Student: The target is a RES superfamily protein from Solitalea.

Target sequence: MNIYRISRNPVINNASVEGRWNLGGSYVKYASESRALACMENLVHMGGILPSADYYLLTIELPANYSCLVLKEDQLPKNWRTNLYYTRRLGDDWYEANESLILQVPSCVMSDEYNFLIHAKHEQFQQVRFKTTPFAFDFRVF

Starting minibinder: GVEELIEILQEIYVKMKKKLPEDAAKTLEKLLKAAISAGEKYQKAKDKGDDSDKSEEKFEKAVFKFLKFVYKHLNH

Predicted starting complex, target first:
Amino acid sequence: MNIYRISRNPVINNASVEGRWNLGGSYVKYASESRALACMENLVHMGGILPSADYYLLTIELPANYSCLVLKEDQLPKNWRTNLYYTRRLGDDWYEANESLILQVPSCVMSDEYNFLIHAKHEQFQQVRFKTTPFAFDFRVF
Amino acid sequence: GVEELIEILQEIYVKMKKKLPEDAAKTLEKLLKAAISAGEKYQKAKDKGDDSDKSEEKFEKAVFKFLKFVYKHLNH
């Protein structure tokens, strides 16, 4: 199964800044179920302004038997989109338990679509394969 | 590459079309077609070994207009 990340840094072996589903310093990376969603997530994260930089598309191949915890929207509080304390706690509980490679979460950007948190400390992480291709365009002209 | 970026814009268009009013979806379709046309010109210039700086700039501007319209409709 392939999931997708667009980033300026194609290396994924470092700690991450705080996000919706993680505390700062956690070894997690975010990916999206489609290339289109990955692009839209970046666009929203950057506030509609894509800085002049080299971007990369990471195609991330999960092992066939990857372990996954799925959070469905109907299992979350109705205010989960604005309750970052709740989502960060839920994500950190998953991270600290370290019982699955993947936490699959609803996207705030596109209803009925999912993002994936990849646990870099999980034993299956060494079975994850990455293909990096240039996401080649230069936004300096805007 | 150019082909992969255009594929991604097409996928974005399909997803956004489901959410957008008809007039906005038609505008986004026009922006998509402009990006495809500019991308084809840029790719042709590269394939021939011609100077492609101008066509690259036009392609990037067309992509930017498409993405800016998408952003405007994602989080308002």

Every structure and binding outcome here is a computed prediction, not a measurement.

What happens to binding with K15L+F64Y? In the binder's first helix, K15 touches target A36 and M110 and forms a salt bridge with E113. In its third helix, F64 rests on target F142.

Tutor: Predicted binding increases, and this mutant becomes the running best. L15 settles against target M40, binder M16 picks up M110, and Y64 only grazes F139. A nonpolar contact with methionine may be worth more than the salt bridge, but neither change is isolated.

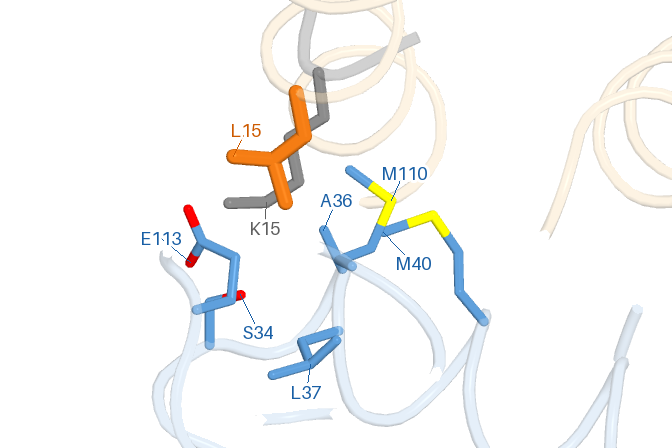
K15L near target A36, M40, M110 and E113, with the old side chain gray, the new one orange and target residues blue. Dashes in these pictures mark polar contacts in a single prediction; only those that persist from model to model count as bonds in the text.

Student: Would E11Y+L15I strengthen the grip? Binder E11, also in the first helix, pairs with target R35, while L15 lies on M40.

Tutor: No, the predicted grip is far weaker, and no reliable bound arrangement emerges. Tyrosine cannot supply the negative charge that suits R35, and isoleucine alters the shape offered to M40. Either could contribute.

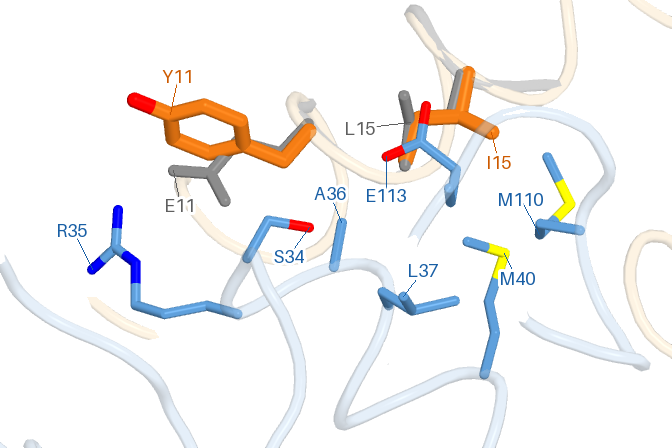
E11Y+L15I overlaid on the running best's pose, near target R35, A36 and M40.

Student: Should L15Y+M16Q+Y71R bind worse than the running best? L15 and M16 share target M40, and M16 also reaches M110. Y71, in the third helix, covers target L43, V44, G47 and G48 and hydrogen-bonds to G47's backbone.

Tutor: Yes, it is predicted to be far worse, with no trustworthy placement. Adding bulk, polarity and charge against a largely nonpolar surface probably disrupts the fit, though the effects cannot be separated.

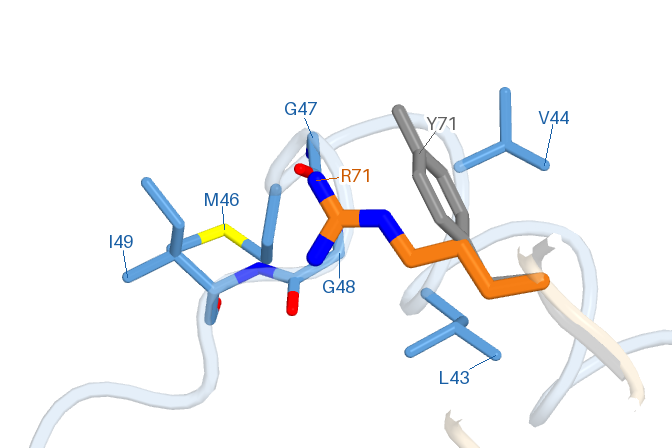
Y71R overlaid on the running best's pose, near target L43, V44, G47 and G48.

Student: Would switching to L15E+E60L be an improvement? L15 contacts target M40, and E60, in the third helix, currently forms a salt bridge with target R140.

Tutor: No, it is a large predicted setback, and the binding position becomes uncertain. Glutamate puts a charge beside greasy M40, while leucine gives up the R140 pairing. I cannot tell how much each matters.

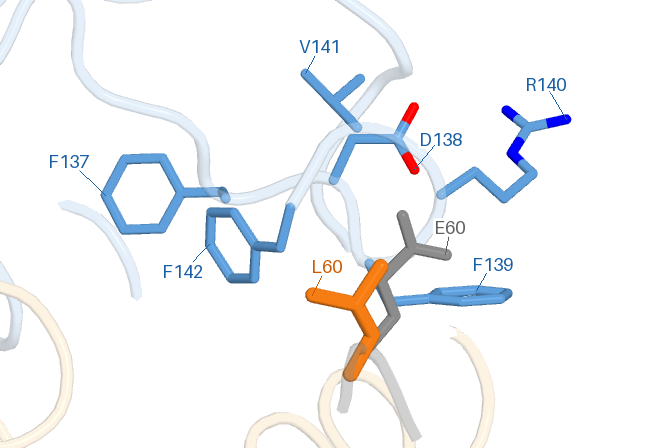
E60L near target F137, D138, F139 and R140.

Student: What does I12K+Y71F+L74F do to binding? I12 sits against target A36, C39 and M40. Y71 covers the patch from L43 to G48, and L74, just past the third helix, touches target M40, V44 and V109.

Tutor: Predicted binding drops sharply, leaving no dependable complex. Burying lysine among nonpolar residues is plausibly costly. However, F71 also lacks the hydroxyl for the G47 hydrogen bond, and F74 may crowd its site.

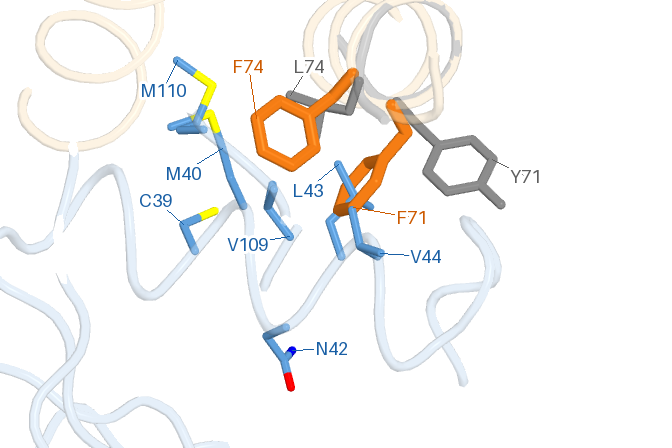
Y71F+L74F overlaid on the running best's pose, near target M40, L43, V44 and V109.

Student: Would I12A+F59W+Y71V tighten the hold? I12 and Y71 make the contacts just described, while F59, in the third helix, has no consistent target partner.

Tutor: No, the modelled hold is much weaker. A12 only skims target A36 and M40, V71 keeps just L43, and W59 still finds no partner. Binder E11 and L15 gain contacts, but E4 loses its salt bridge to target R35. The smaller side chains probably leave the nonpolar surface poorly covered.

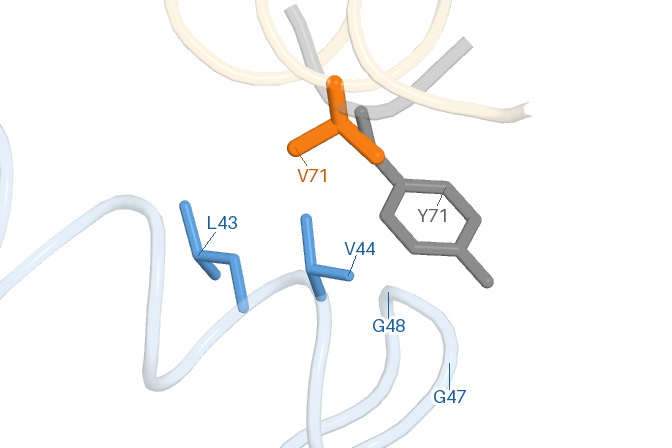
Y71V near target L43, V44, G47 and G48.

Student: Should E56D bind worse? E56 is in the third helix and makes no lasting contact with the target.

Tutor: No, it is predicted to bind about the same, so the running best stays. D56 makes no lasting contact either. Shortening an unengaged side chain while keeping its charge presumably alters little.

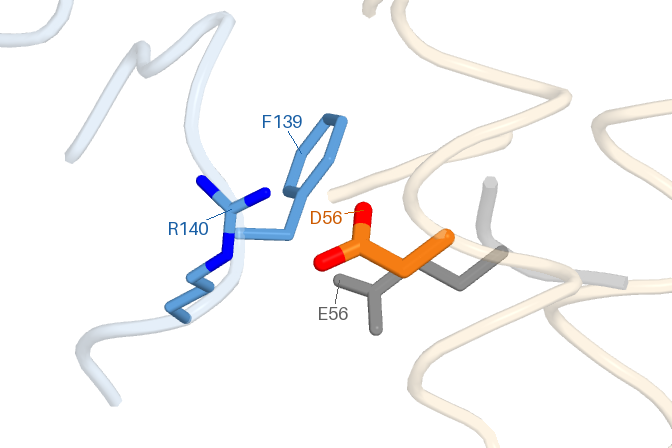
E56D near target F139 and R140.

Student: Would E11I+L74A+N75G improve on the running best? E11 pairs with target R35, and L74 touches M40, V44 and V109. Its neighbor N75 brushes target V44, C108 and V109.

Tutor: No, the prediction is a major step back, without a convincing docked arrangement. The mutant removes a charge pair, shrinks a nonpolar contact and makes the tail more flexible, any of which could hurt.

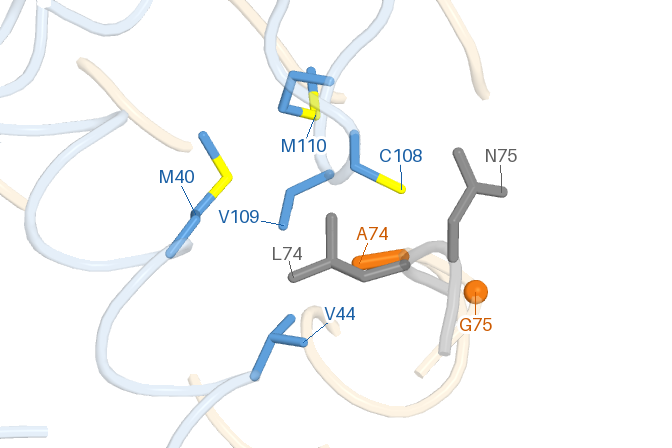
L74A+N75G overlaid on the running best's pose, near target M40, V44, C108 and V109.

Student: What happens with I8Q alone? I8, in the first helix, lies against target R35, C39 and F135.

Tutor: Binding is predicted to fall steeply, and the binder has no reliable placement. Here a single change is responsible. Glutamine's amide needs hydrogen-bond partners, which the surface around C39 and F135 probably cannot offer, so this position appears to need a nonpolar side chain.

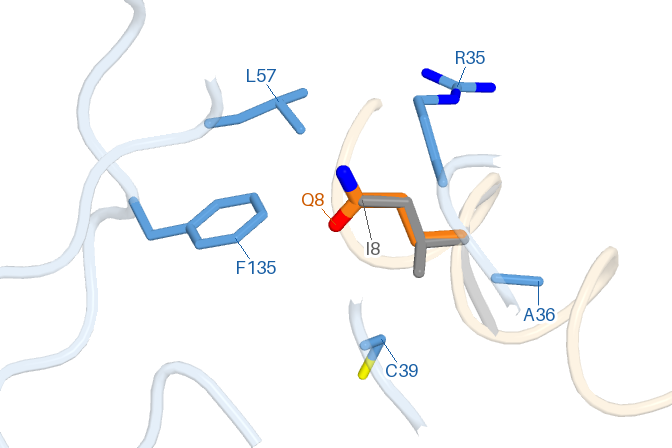
I8Q overlaid on the running best's pose, near target R35, C39 and F135.

Student: Would L15I by itself strengthen the grip? L15 rests on target M40.

Tutor: No, it weakens the predicted grip. I15 keeps M40 and adds M110, so the contacts don't explain the loss. Isoleucine branches closer to the backbone and may suit this helix less well. Since the binder stays docked, E11Y probably contributed to the larger loss with E11Y+L15I.

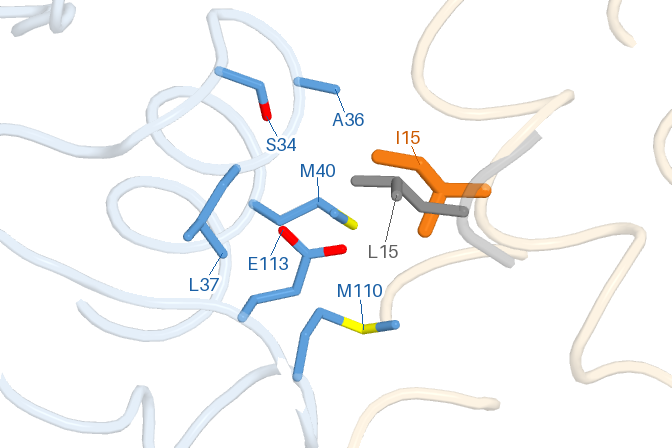
L15I near target A36, M40 and M110.

Student: Should E60Y bind worse than the running best? E60 has that salt bridge with target R140.

Tutor: No, it should bind far better by this prediction, and it becomes the running best. Y60 lies along target A136, F137, D138 and F139 and hydrogen-bonds to A136's backbone. Binder G1 gains a backbone hydrogen bond with target P134, and E4 reaches target L57 and T133, though I8 leaves R35. A broad ring with a polar tip seems to suit this stretch better than a charge pair.

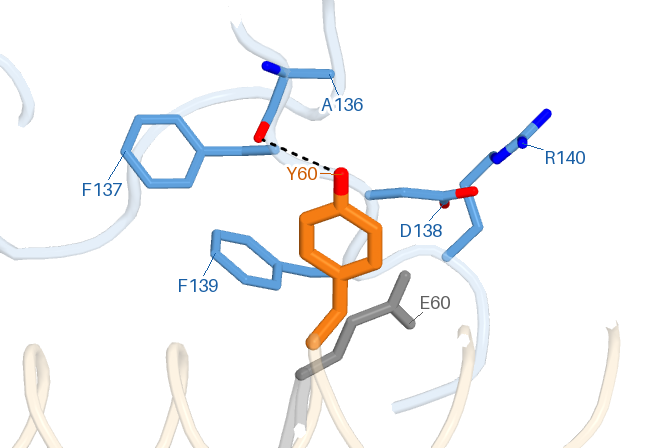
E60Y near target A136, F137, D138, F139 and R140.

Student: Would Y60I be an improvement, then? Y60 spans target A136 to F139 and holds that backbone hydrogen bond.

Tutor: No, it is predicted to be a severe setback. I60 touches target F139 and F142, but the A136 bond disappears, along with the new contacts of G1 and E4. Binder I8 regains R35, and Y64 and L67 meet target L50, without compensating. Being nonpolar is apparently not enough here: tyrosine's reach and hydroxyl probably matter.

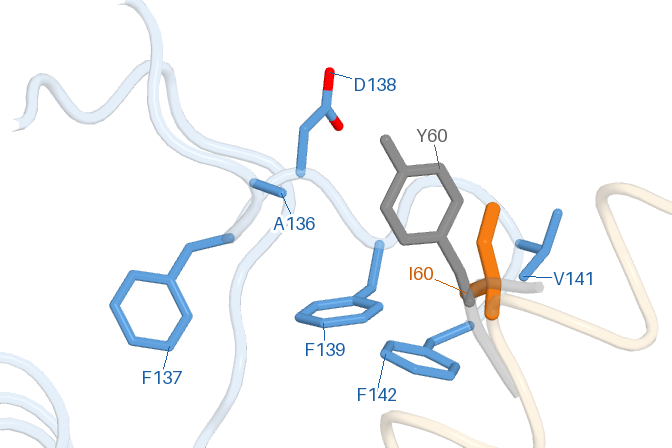
Y60I near target A136, F137, F139 and F142.

Student: How does binding respond to E4L+K19R+N75P? In the first helix, E4 pairs with target R35 and touches L57 and T133, while K19 leans on M110. N75 lightly contacts target C108 and V109.

Tutor: Predicted binding increases, giving a new running best. L4 trades the salt bridge for target F135, keeping L57 and T133. R19 keeps M110, hydrogen-bonds to S111's backbone and pairs with E113, while P75 rests on V109. Binder E11 loses target A36, and H76 loses V44. Leucine's nonpolar surface and arginine's reach could both help, but no single change can take the credit.

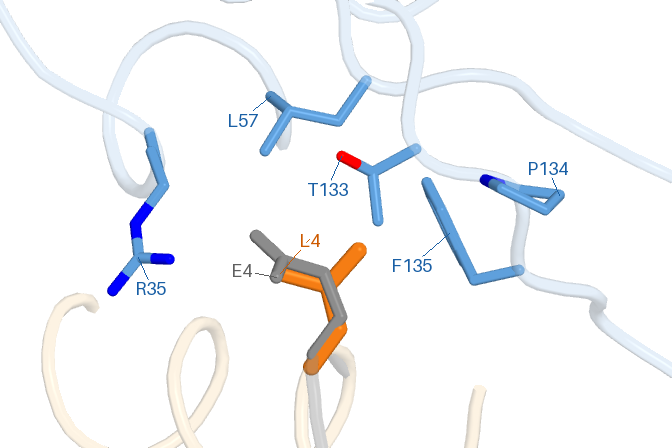
E4L near target R35, L57, T133 and F135.

Student: Would E11I alone give a firmer hold? E11 lies against target R35 and forms a salt bridge with it.

Tutor: No, the computed hold is far weaker, with no credible bound position. This isolates position 11 and suggests that R35 needs an acidic partner there, consistent with the earlier mutants that replaced E11.

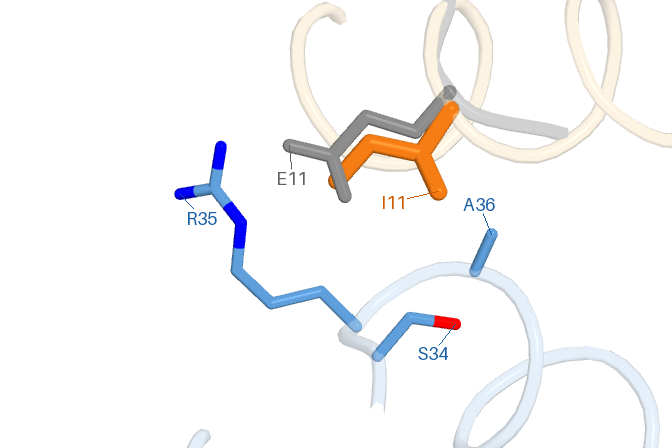
E11I overlaid on the running best's pose, near target S34, R35 and A36.

Student: Should L15I+R19K+L67K bind worse? L15 now touches target A36 and M40, and R19 engages M110, S111 and E113. L67, in the third helix, sits against target L43 and F137.

Tutor: Yes, much worse in the prediction. I15 touches M40 and M110, and K19 keeps M110 and a hydrogen bond to S111 but loses E113. K67 leaves L43, lying on F137 and bonding to its backbone. Although binder I8 gains contacts, the hydrogen bonds from G1 and Y60 vanish. Lysine in a nonpolar site may shift the binder, but L15I is already unfavorable alone, so the cause is probably mixed.

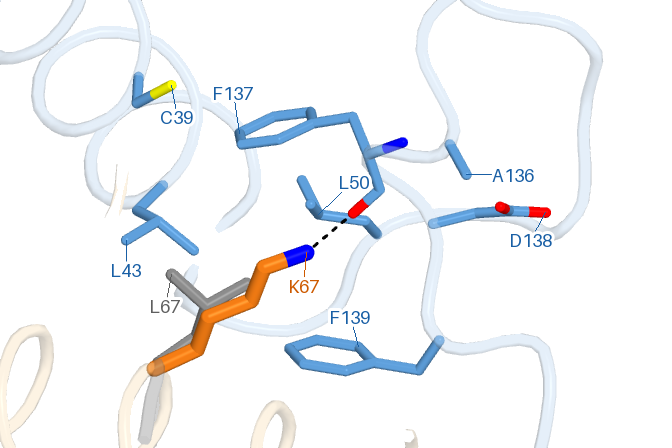
L67K near target L43, F137 and F139.

Student: Would V14E improve on the running best? V14 is in the first helix, with no regular target contact.

Tutor: No, it is predicted to be a sideways move and is not carried forward. E14 also stays clear of the target, which probably explains why the added charge is tolerated.

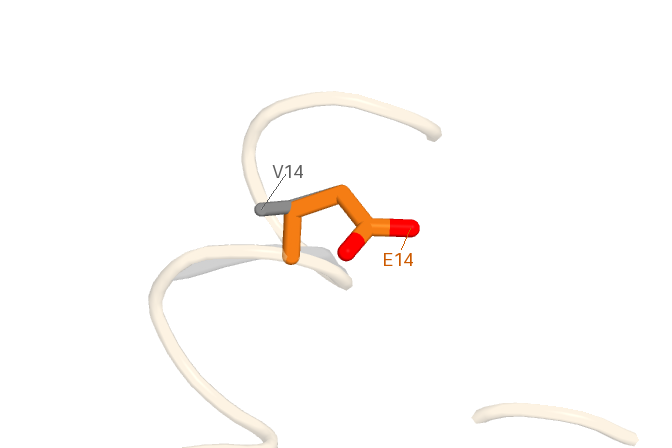
V14E, with no target residue close enough to be drawn.

Student: What happens to binding with E57N+K61L? Binder E57 and K61, both in the third helix, touch target F142.

Tutor: Predicted binding stays put, as does the running best. N57 moves to target V141, and L61 remains on F142. These contacts at the very end of the target chain seem forgiving.

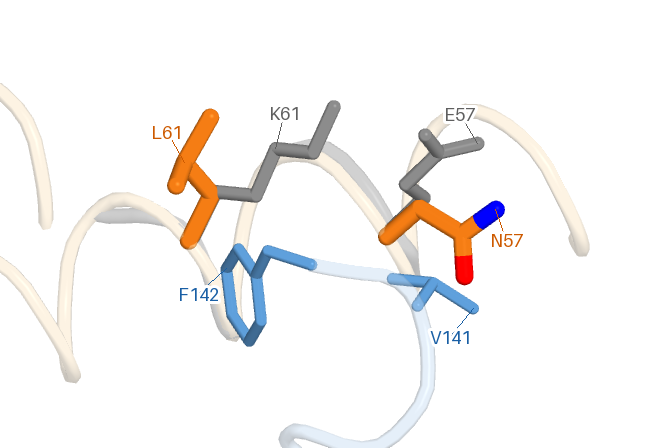
E57N+K61L near target V141 and F142.

Student: Would G1T+E11K+L74R strengthen the grip? G1 makes the backbone hydrogen bond to target P134, E11 pairs with R35, and L74 touches M40, V44 and V109.

Tutor: No, the predicted grip weakens greatly, and no dependable complex forms. K11 would face the like charge of R35, and R74 would bring charge into a nonpolar patch. Both are plausible causes, and the part played by G1T is unknown.

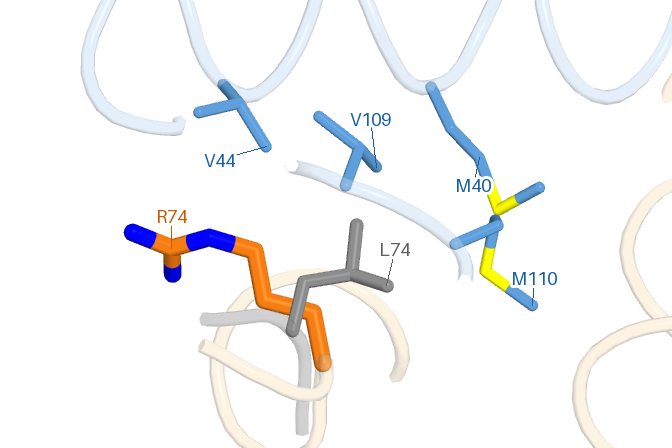
L74R overlaid on the running best's pose, near target M40, V44 and V109.

Student: Which design comes out best overall?

Tutor: The one carrying E4L+K15L+K19R+E60Y+F64Y+N75P. It is predicted to bind far better than the start, with a confidently modelled interface.

Final sequence: GVELLIEILQEIYVLMKKRLPEDAAKTLEKLLKAAISAGEKYQKAKDKGDDSDKSEEKFYKAVYKFLKFVYKHLPH

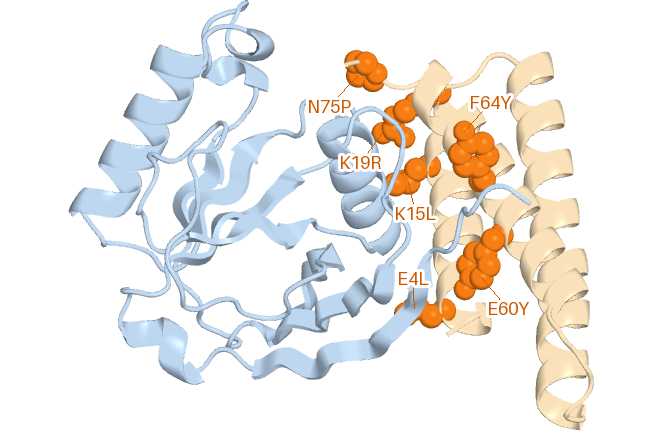
The whole final complex, with the target pale blue, the binder pale orange and side chains that differ from the start as orange spheres.

Student: So what does this target want from a binder?

Tutor: The predictions favor a nonpolar core spanning two helices, with well-placed polar partners around it. Single changes give the clearest evidence. They support tyrosine at binder position 60, along target A136 to F139, and glutamate at 11, facing R35. They also favor a nonpolar residue at 8, against C39, and leucine over isoleucine at 15, against M40.

Less directly, the predictions favor keeping binder I12, L67, Y71 and L74 over the surface around target M40, L43, V44 and F137. Binder L4 near target F135, R19 near E113 and P75 on V109 are supported only as a group. Binder positions 14, 56, 57 and 61 tolerate the changes tried.

The things to avoid, by these predictions, are charged or polar groups in the nonpolar core, shrinking the side chains that fill it, and leaving target R35 without the acid at position 11.